Scientist: Which surface does the binder cover? The target is a bacterial DUF559 domain-containing protein: MSGIPDRRGGVAMHTKPKISEKISVRTKNLRRNQTPQEVILWSRLRGNRFHGLKFRRQHSLGRYIVDFVCLDKKLIIELDGWQHKEEKQERYDTVRTEFLESCGFKVLRFWNNEINNNLDGVVFKIEEFVN

The starting design is an 89-residue minibinder: QNPDDPDNPNNPESSDEFVVKVFIPTAKQAIADLEAEMAKGGGSEKEKKRRKREMRKRKGALKYLQEELPVATEVRKIEAAERARQQQQ

Predicted structure:
Amino acid sequence: MSGIPDRRGGVAMHTKPKISEKISVRTKNLRRNQTPQEVILWSRLRGNRFHGLKFRRQHSLGRYIVDFVCLDKKLIIELDGWQHKEEKQERYDTVRTEFLESCGFKVLRFWNNEINNNLDGVVFKIEEFVN
Amino acid sequence: QNPDDPDNPNNPESSDEFVVKVFIPTAKQAIADLEAEMAKGGGSEKEKKRRKREMRKRKGALKYLQEELPVATEVRKIEAAERARQQQQ
């Protein structure tokens, strides 16, 4: 007799196979997910510097990594490198955005070169959104 | 990681577990909001079909979050153990 309620003899069985595989992937990703553009934008958002709002960065939701989130405003900010890559990558990004919006969050997306070349414009757009 | 960052993501209490916990109530509210919209009725058959598809997506998102919470909890424990070992240095 096995199943989730087997907690008295150990951890729930159905979560162990899924969790161990997911944990391995996420543990590796935690240490290499900072881009220069993420660092640049974080310098403007951290420490409640942005209108007193608390932002958090680099949170993993399984296969999805949320670059920045403001919980009070239900706002997610995603930074994208323009990739002339396969359509599979574009579909993944679309599915990701749909998922986040289905969770009740609003998603603002910026290209990495916008961070590099027009940070004030990016910040202004975020400001318009949260005010 | 920069030790001067007041929002250090390696803090166990500010980990992905916390974010997933906040996402779950938000996803539940999004479902409730759509349920209220659908209960008002009206709209074309095309609009009713759109709302049904959207509800499926929102319920799928909630299910995913509920399955992800135990994973995030275990990752937080791993992060906490790693931080404790580094503090022994």

Colleague: It covers exposed strands and neighboring helices, where the target's nonpolar L61, L71, F99, C103 and F105 lie alongside charged residues such as R26, R56 and E98. The binder meets them with two helices and an N-terminal loop. All structures and changes in binding discussed here are computed, with nothing measured at the bench.

Scientist: What does E68S do in the binder's second helix?

Colleague: Predicted affinity falls, so the starting design remains the parent, the best design so far and the basis for the next mutant. Glutamate forms a salt bridge with target R26 and rests against G62. Serine, short and uncharged, only grazes G62, and the binder shifts. Losing the charge pair is a plausible cause.

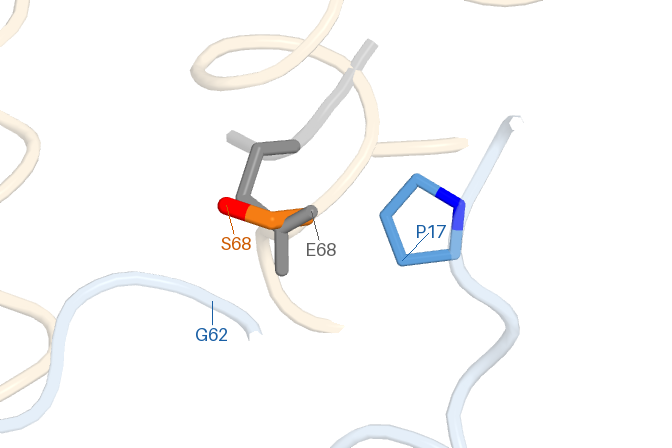
E68S near target P17 and G62, with the old binder overlaid on the new pose; in close-ups the old side chain is gray, the new one orange and target residues blue. Dashes in these pictures mark polar contacts in a single prediction; the description keeps to bonds found in a majority of the models.

Scientist: And F23I, in the first helix?

Colleague: The modelled interface deteriorates sharply. Phenylalanine lies against target L61, C103 and F105. Isoleucine keeps L61 and F105 but loses C103, and the binder moves. Both are hydrophobic, which suggests that the broad, flat ring fits this patch in a way a branched chain cannot.

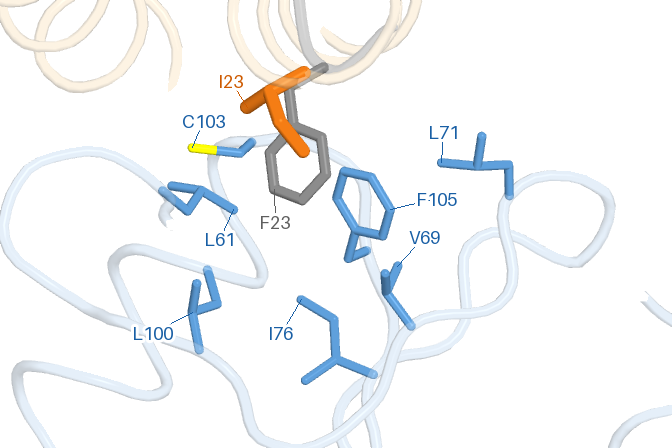
F23I among target L61, L71, C103 and F105.

Scientist: How does F18Q fare in the same helix?

Colleague: It is favored by the calculation and becomes the parent. Glutamine touches target R56 and L71 just as phenylalanine does, and a polar amide may be a better neighbor for the arginine here. Elsewhere, binder E13 gains a salt bridge with target R56, and binder S15 a hydrogen bond to the backbone of target S60, while binder D16 and V19 lose contact with S60 and H59, respectively. The benefit may therefore be partly indirect.

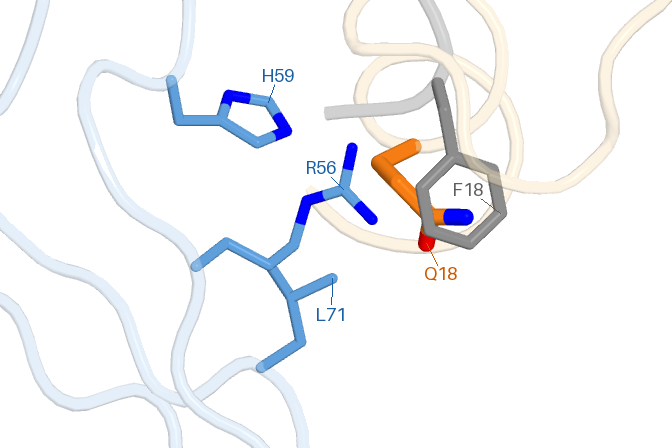
F18Q beside target R56, H59 and L71.

Scientist: What happens with F23V on that parent?

Colleague: It is predicted to destabilize the complex. In this parent the ring reaches target H59, L61, L71 and F105, whereas valine reaches only L61 and F105. Binder Y64 also loses its hydrogen bond to the backbone of target R63. Valine probably covers too little of the patch.

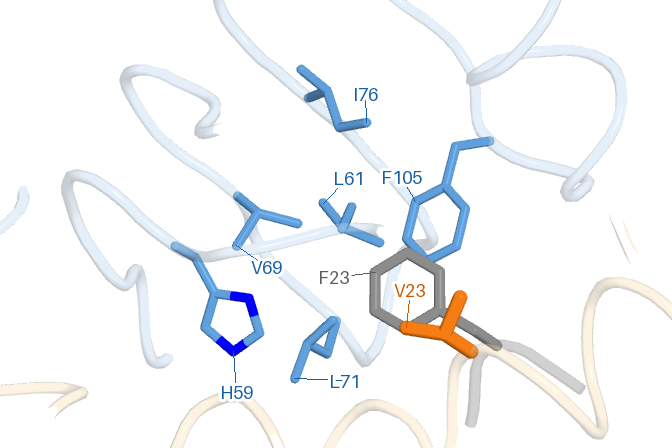
F23V with target H59, L61, L71 and F105.

Scientist: What about A61K, in the second helix?

Colleague: The calculation strongly disfavors it. Alanine's methyl group sits against target F99 and S102. The lysine mutant cannot be placed reliably on the target, so its contacts are unknown. My inference is that a long side chain has no room where the helices approach each other.

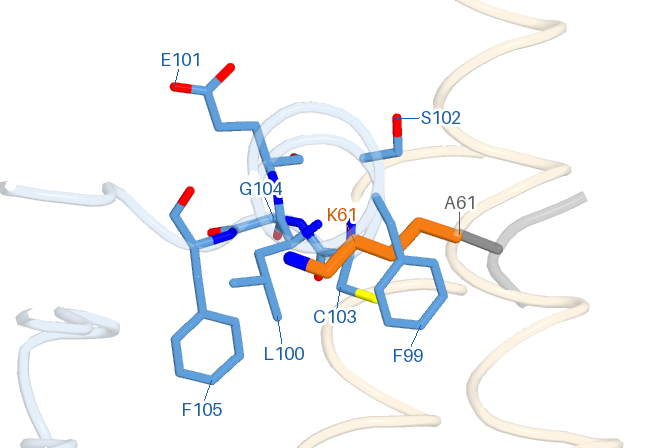
A61K overlaid on the parent's pose, near target F99, S102 and C103.

Scientist: And V75S, farther along that helix?

Colleague: Predicted affinity is essentially unchanged, and the parent stays. Neither this parent's valine nor the serine makes a lasting contact with the target, which may be why the change in polarity matters little, even though the binder settles differently.

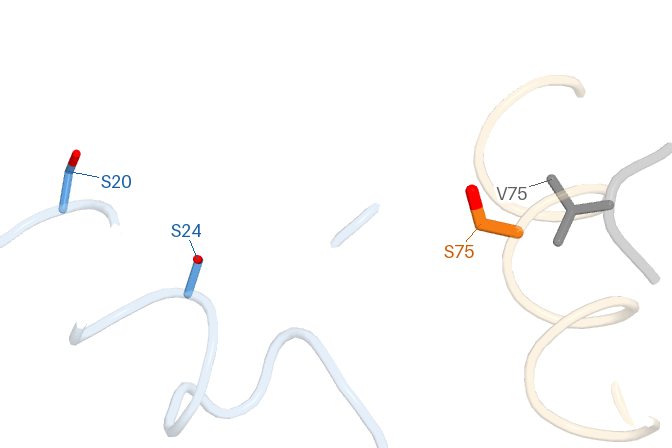
V75S near target S20 and S24.

Scientist: What does S14Y do in the N-terminal loop?

Colleague: Predicted affinity falls steeply. Serine has no consistent partner, while tyrosine leans on target R56 and H59. However, binder S15 loses its hydrogen bond and packing with target S60, and binder F23 loses target H59. The bulky ring seems to make its own contacts at the expense of the surrounding arrangement.

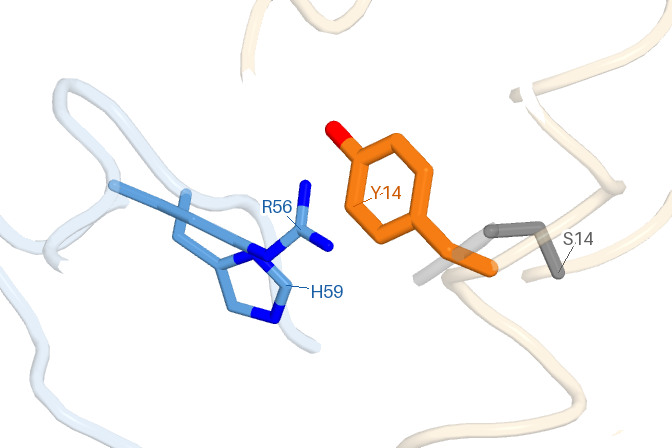
S14Y beside target R56 and H59.

Scientist: How does the binder take A61M?

Colleague: The modelled interface deteriorates greatly. Alanine's close fit against target F99 and S102 gives way to a complex too uncertain to interpret. Methionine is uncharged, so together with the lysine result this points to bulk as the likely problem.

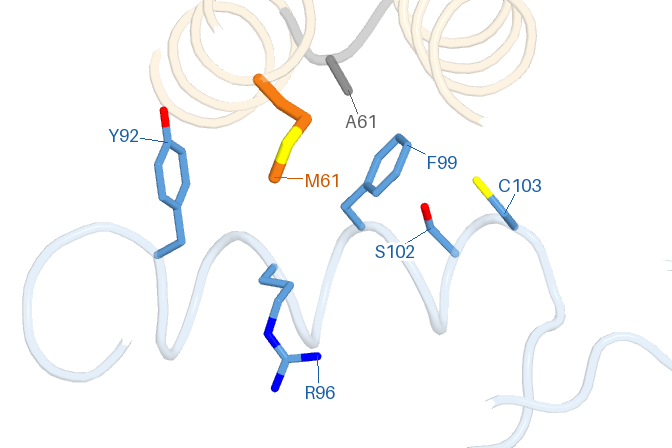
A61M with target Y92, R96, F99, S102 and C103.

Scientist: What comes of E13D, in the loop?

Colleague: Predicted affinity rises, and this replacement joins F18Q in the parent. Aspartate keeps the backbone hydrogen bond to target R56 but gives up glutamate's salt bridge to it. Binder D16 now lies against target H59 and hydrogen-bonds to it and to the S60 backbone, while binder S15 leaves S60 and binder Q18 leaves target L71. The shorter side chain may let the loop and the start of the helix settle more favorably.

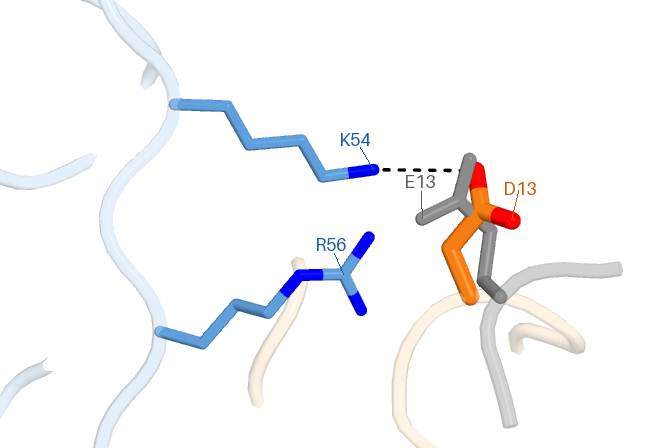
E13D near target K54 and R56.

Scientist: And D7E, earlier in the loop?

Colleague: The calculation shows no clear preference, so the parent keeps D7. Aspartate rests on target W42, hydrogen-bonds to it and forms a salt bridge with R57. Glutamate merely brushes R57. The contacts do not explain why that loss costs so little.

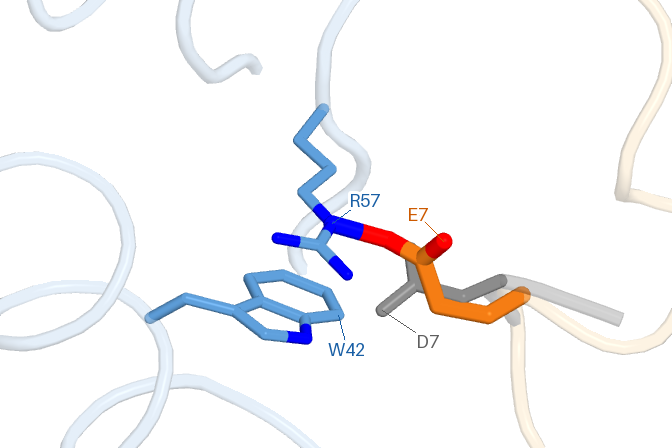
D7E with target W42 and R57.

Scientist: What about D7G?

Colleague: This mutant is disfavored by the calculation. Glycine holds neither target W42 nor R57, the binder shifts, and its D16 loses the hydrogen bonds to target H59 and S60. Since glutamate is tolerated, the cost may come from removing the negative charge or loosening the loop, more than from losing aspartate's exact contacts.

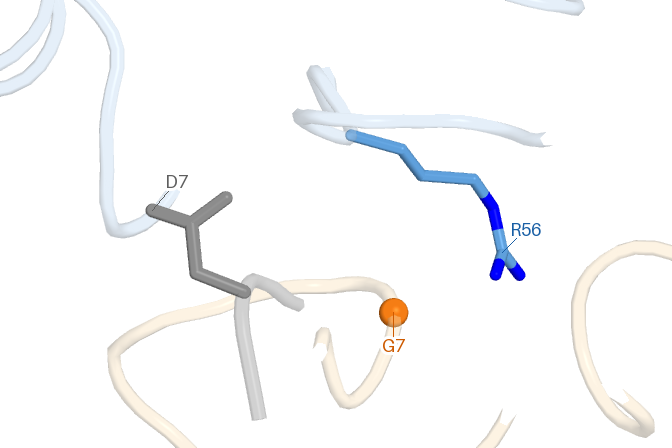
D7G near target R56, with the old binder overlaid on the new pose.

Scientist: Back in the second helix, what does A61G do?

Colleague: It is predicted to destabilize the complex. Without the methyl group, contact with target F99 and S102 becomes marginal, and binder Y64 loses its hydrogen bond to the backbone of target L61. Glycine also tends to weaken helices. Alanine appears to fill a small space that glycine leaves empty and longer residues overfill.

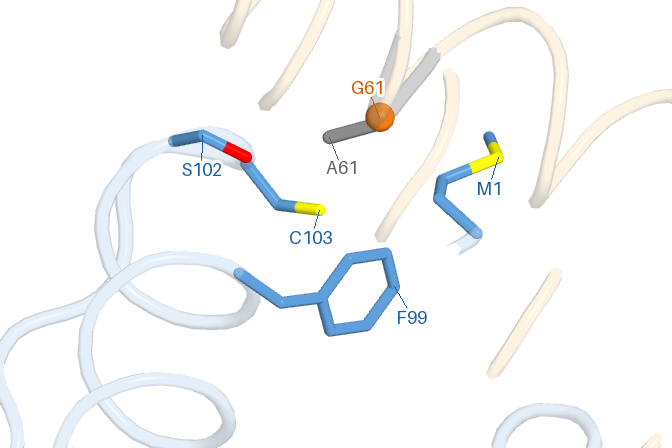
A61G beside target F99, S102 and C103.

Scientist: How does V20T fare in the first helix?

Colleague: Predicted affinity falls. Valine only skims target S60 and L61, and threonine, similar in shape but polar, has no persistent contact. The binder shifts and its D16 loses target H59 and S60, although binder D13 and S15 gain interactions with R56 and S60. The effect looks indirect, perhaps through how the helix is seated.

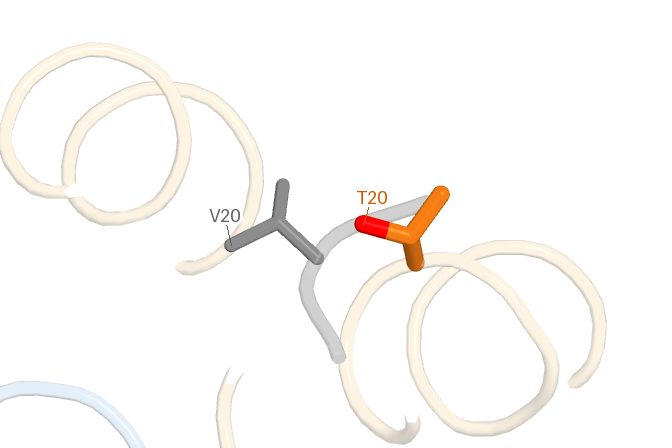
V20T with the old binder overlaid on the new pose and no target residue close enough to draw.

Scientist: And F23L in that helix?

Colleague: It is heavily disfavored by the calculation. The parent's ring nestles among target L61, L71, I76, C103 and F105. With leucine, no dependable binding arrangement emerges, so there are no new contacts to compare. Hydrophobicity alone again seems insufficient.

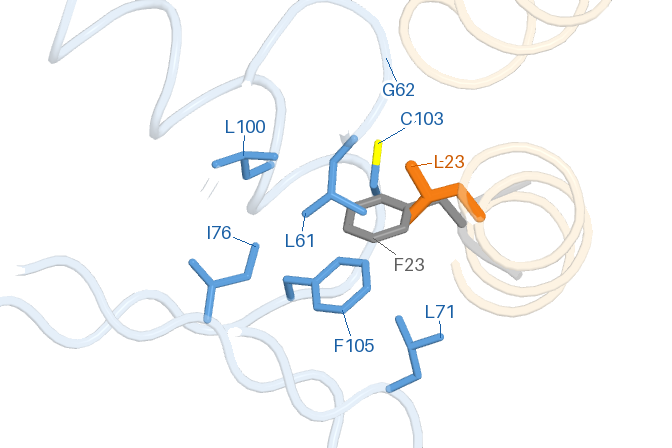
F23L among target L61, L71, I76, C103 and F105.

Scientist: What does V19D do, one turn earlier?

Colleague: The modelled interface deteriorates severely. Valine lies against target H59, whereas aspartate just reaches S60, and binder D16 loses its bonds to both. A likely reading is that a carboxylate cannot replace the nonpolar packing on the histidine, and may also repel the nearby D16.

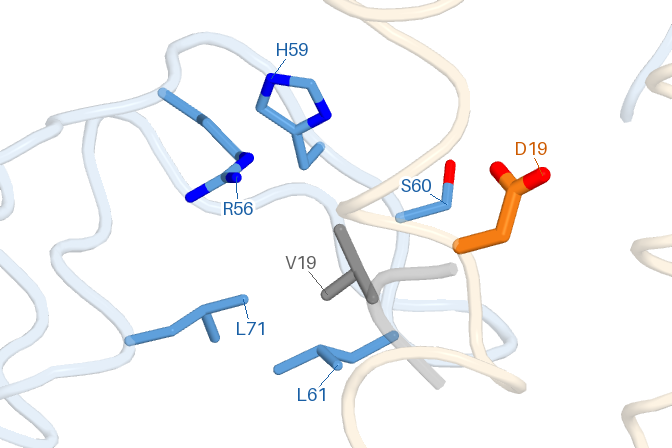
V19D with target R56, H59, S60, L61 and L71.

Scientist: What about D13P, in the loop?

Colleague: It is predicted to destabilize the complex greatly. The backbone hydrogen bond to target R56 disappears, and proline meets target R31 instead as the binder moves. Binder D16 also parts from target H59 and S60. Proline restricts the backbone and lacks an amide hydrogen, so it probably cannot support the geometry that glutamate and aspartate both allow.

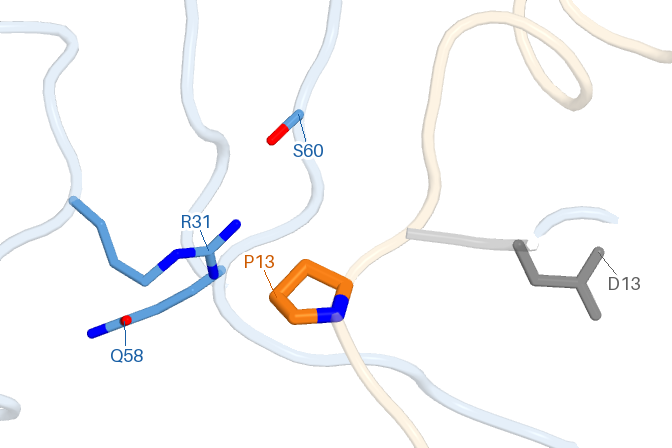
D13P near target R31, Q58 and S60, with the old binder overlaid on the new pose.

Scientist: And I78L, in the second helix?

Colleague: Predicted affinity holds about level, and the replacement is not kept. Either side chain makes only glancing contact with target I23, so exchanging these similar residues presumably changes little.

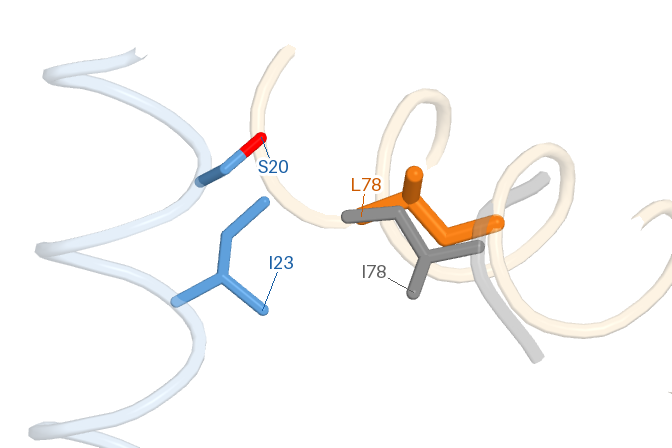
I78L near target S20 and I23.

Scientist: What does F23V do now that the parent carries E13D?

Colleague: The modelled interface deteriorates. Valine retains target L61 and F105 but loses L71, I76 and C103. The binder shifts, and its D16 loses the bonds to target H59 and S60. The contacts leave unexplained why valine costs less than the larger isoleucine or leucine, but none matches the ring.

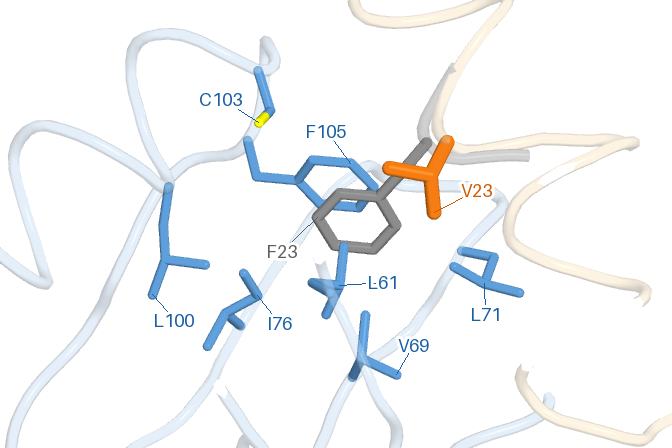
F23V among target L61, L71, I76, C103 and F105.

Scientist: Which design comes out best overall?

Colleague: The one carrying F18Q and E13D, which has a confidently modelled interface and is strongly favored over the start by the calculation. Its sequence is: QNPDDPDNPNNPDSSDEQVVKVFIPTAKQAIADLEAEMAKGGGSEKEKKRRKREMRKRKGALKYLQEELPVATEVRKIEAAERARQQQQ

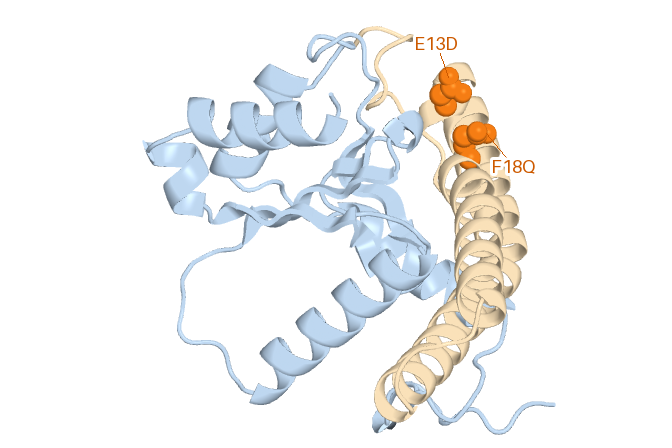
The whole final complex, with the target pale blue, the binder pale orange and the side chains changed by F18Q and E13D as orange spheres.

Scientist: So what does this target want from a binder?

Colleague: The predictions favor phenylalanine at binder position 23, covering target L61, L71, I76, C103 and F105, and alanine at 61, close against target F99 and S102. They favor valine at 19, against target H59, and at 20, with glutamine over phenylalanine at 18.

Around that core they favor acidic binder residues: aspartate or glutamate at 7 near target R57, aspartate at 13 with its backbone bonded to target R56, and glutamate over serine at 68, although its starting salt bridge is absent from the final model. Binder D16's hydrogen bonds to target H59 and S60 vanish in several disfavored mutants, so they look worth preserving, though no replacement tests them directly. Positions 75 and 78 tolerate the replacements tried.

The predictions argue against swapping the ring at 23 for a branched chain, long residues or glycine at 61, glycine at 7, proline at 13, tyrosine at 14, and aspartate at 19 or threonine at 20 in place of the nonpolar valines.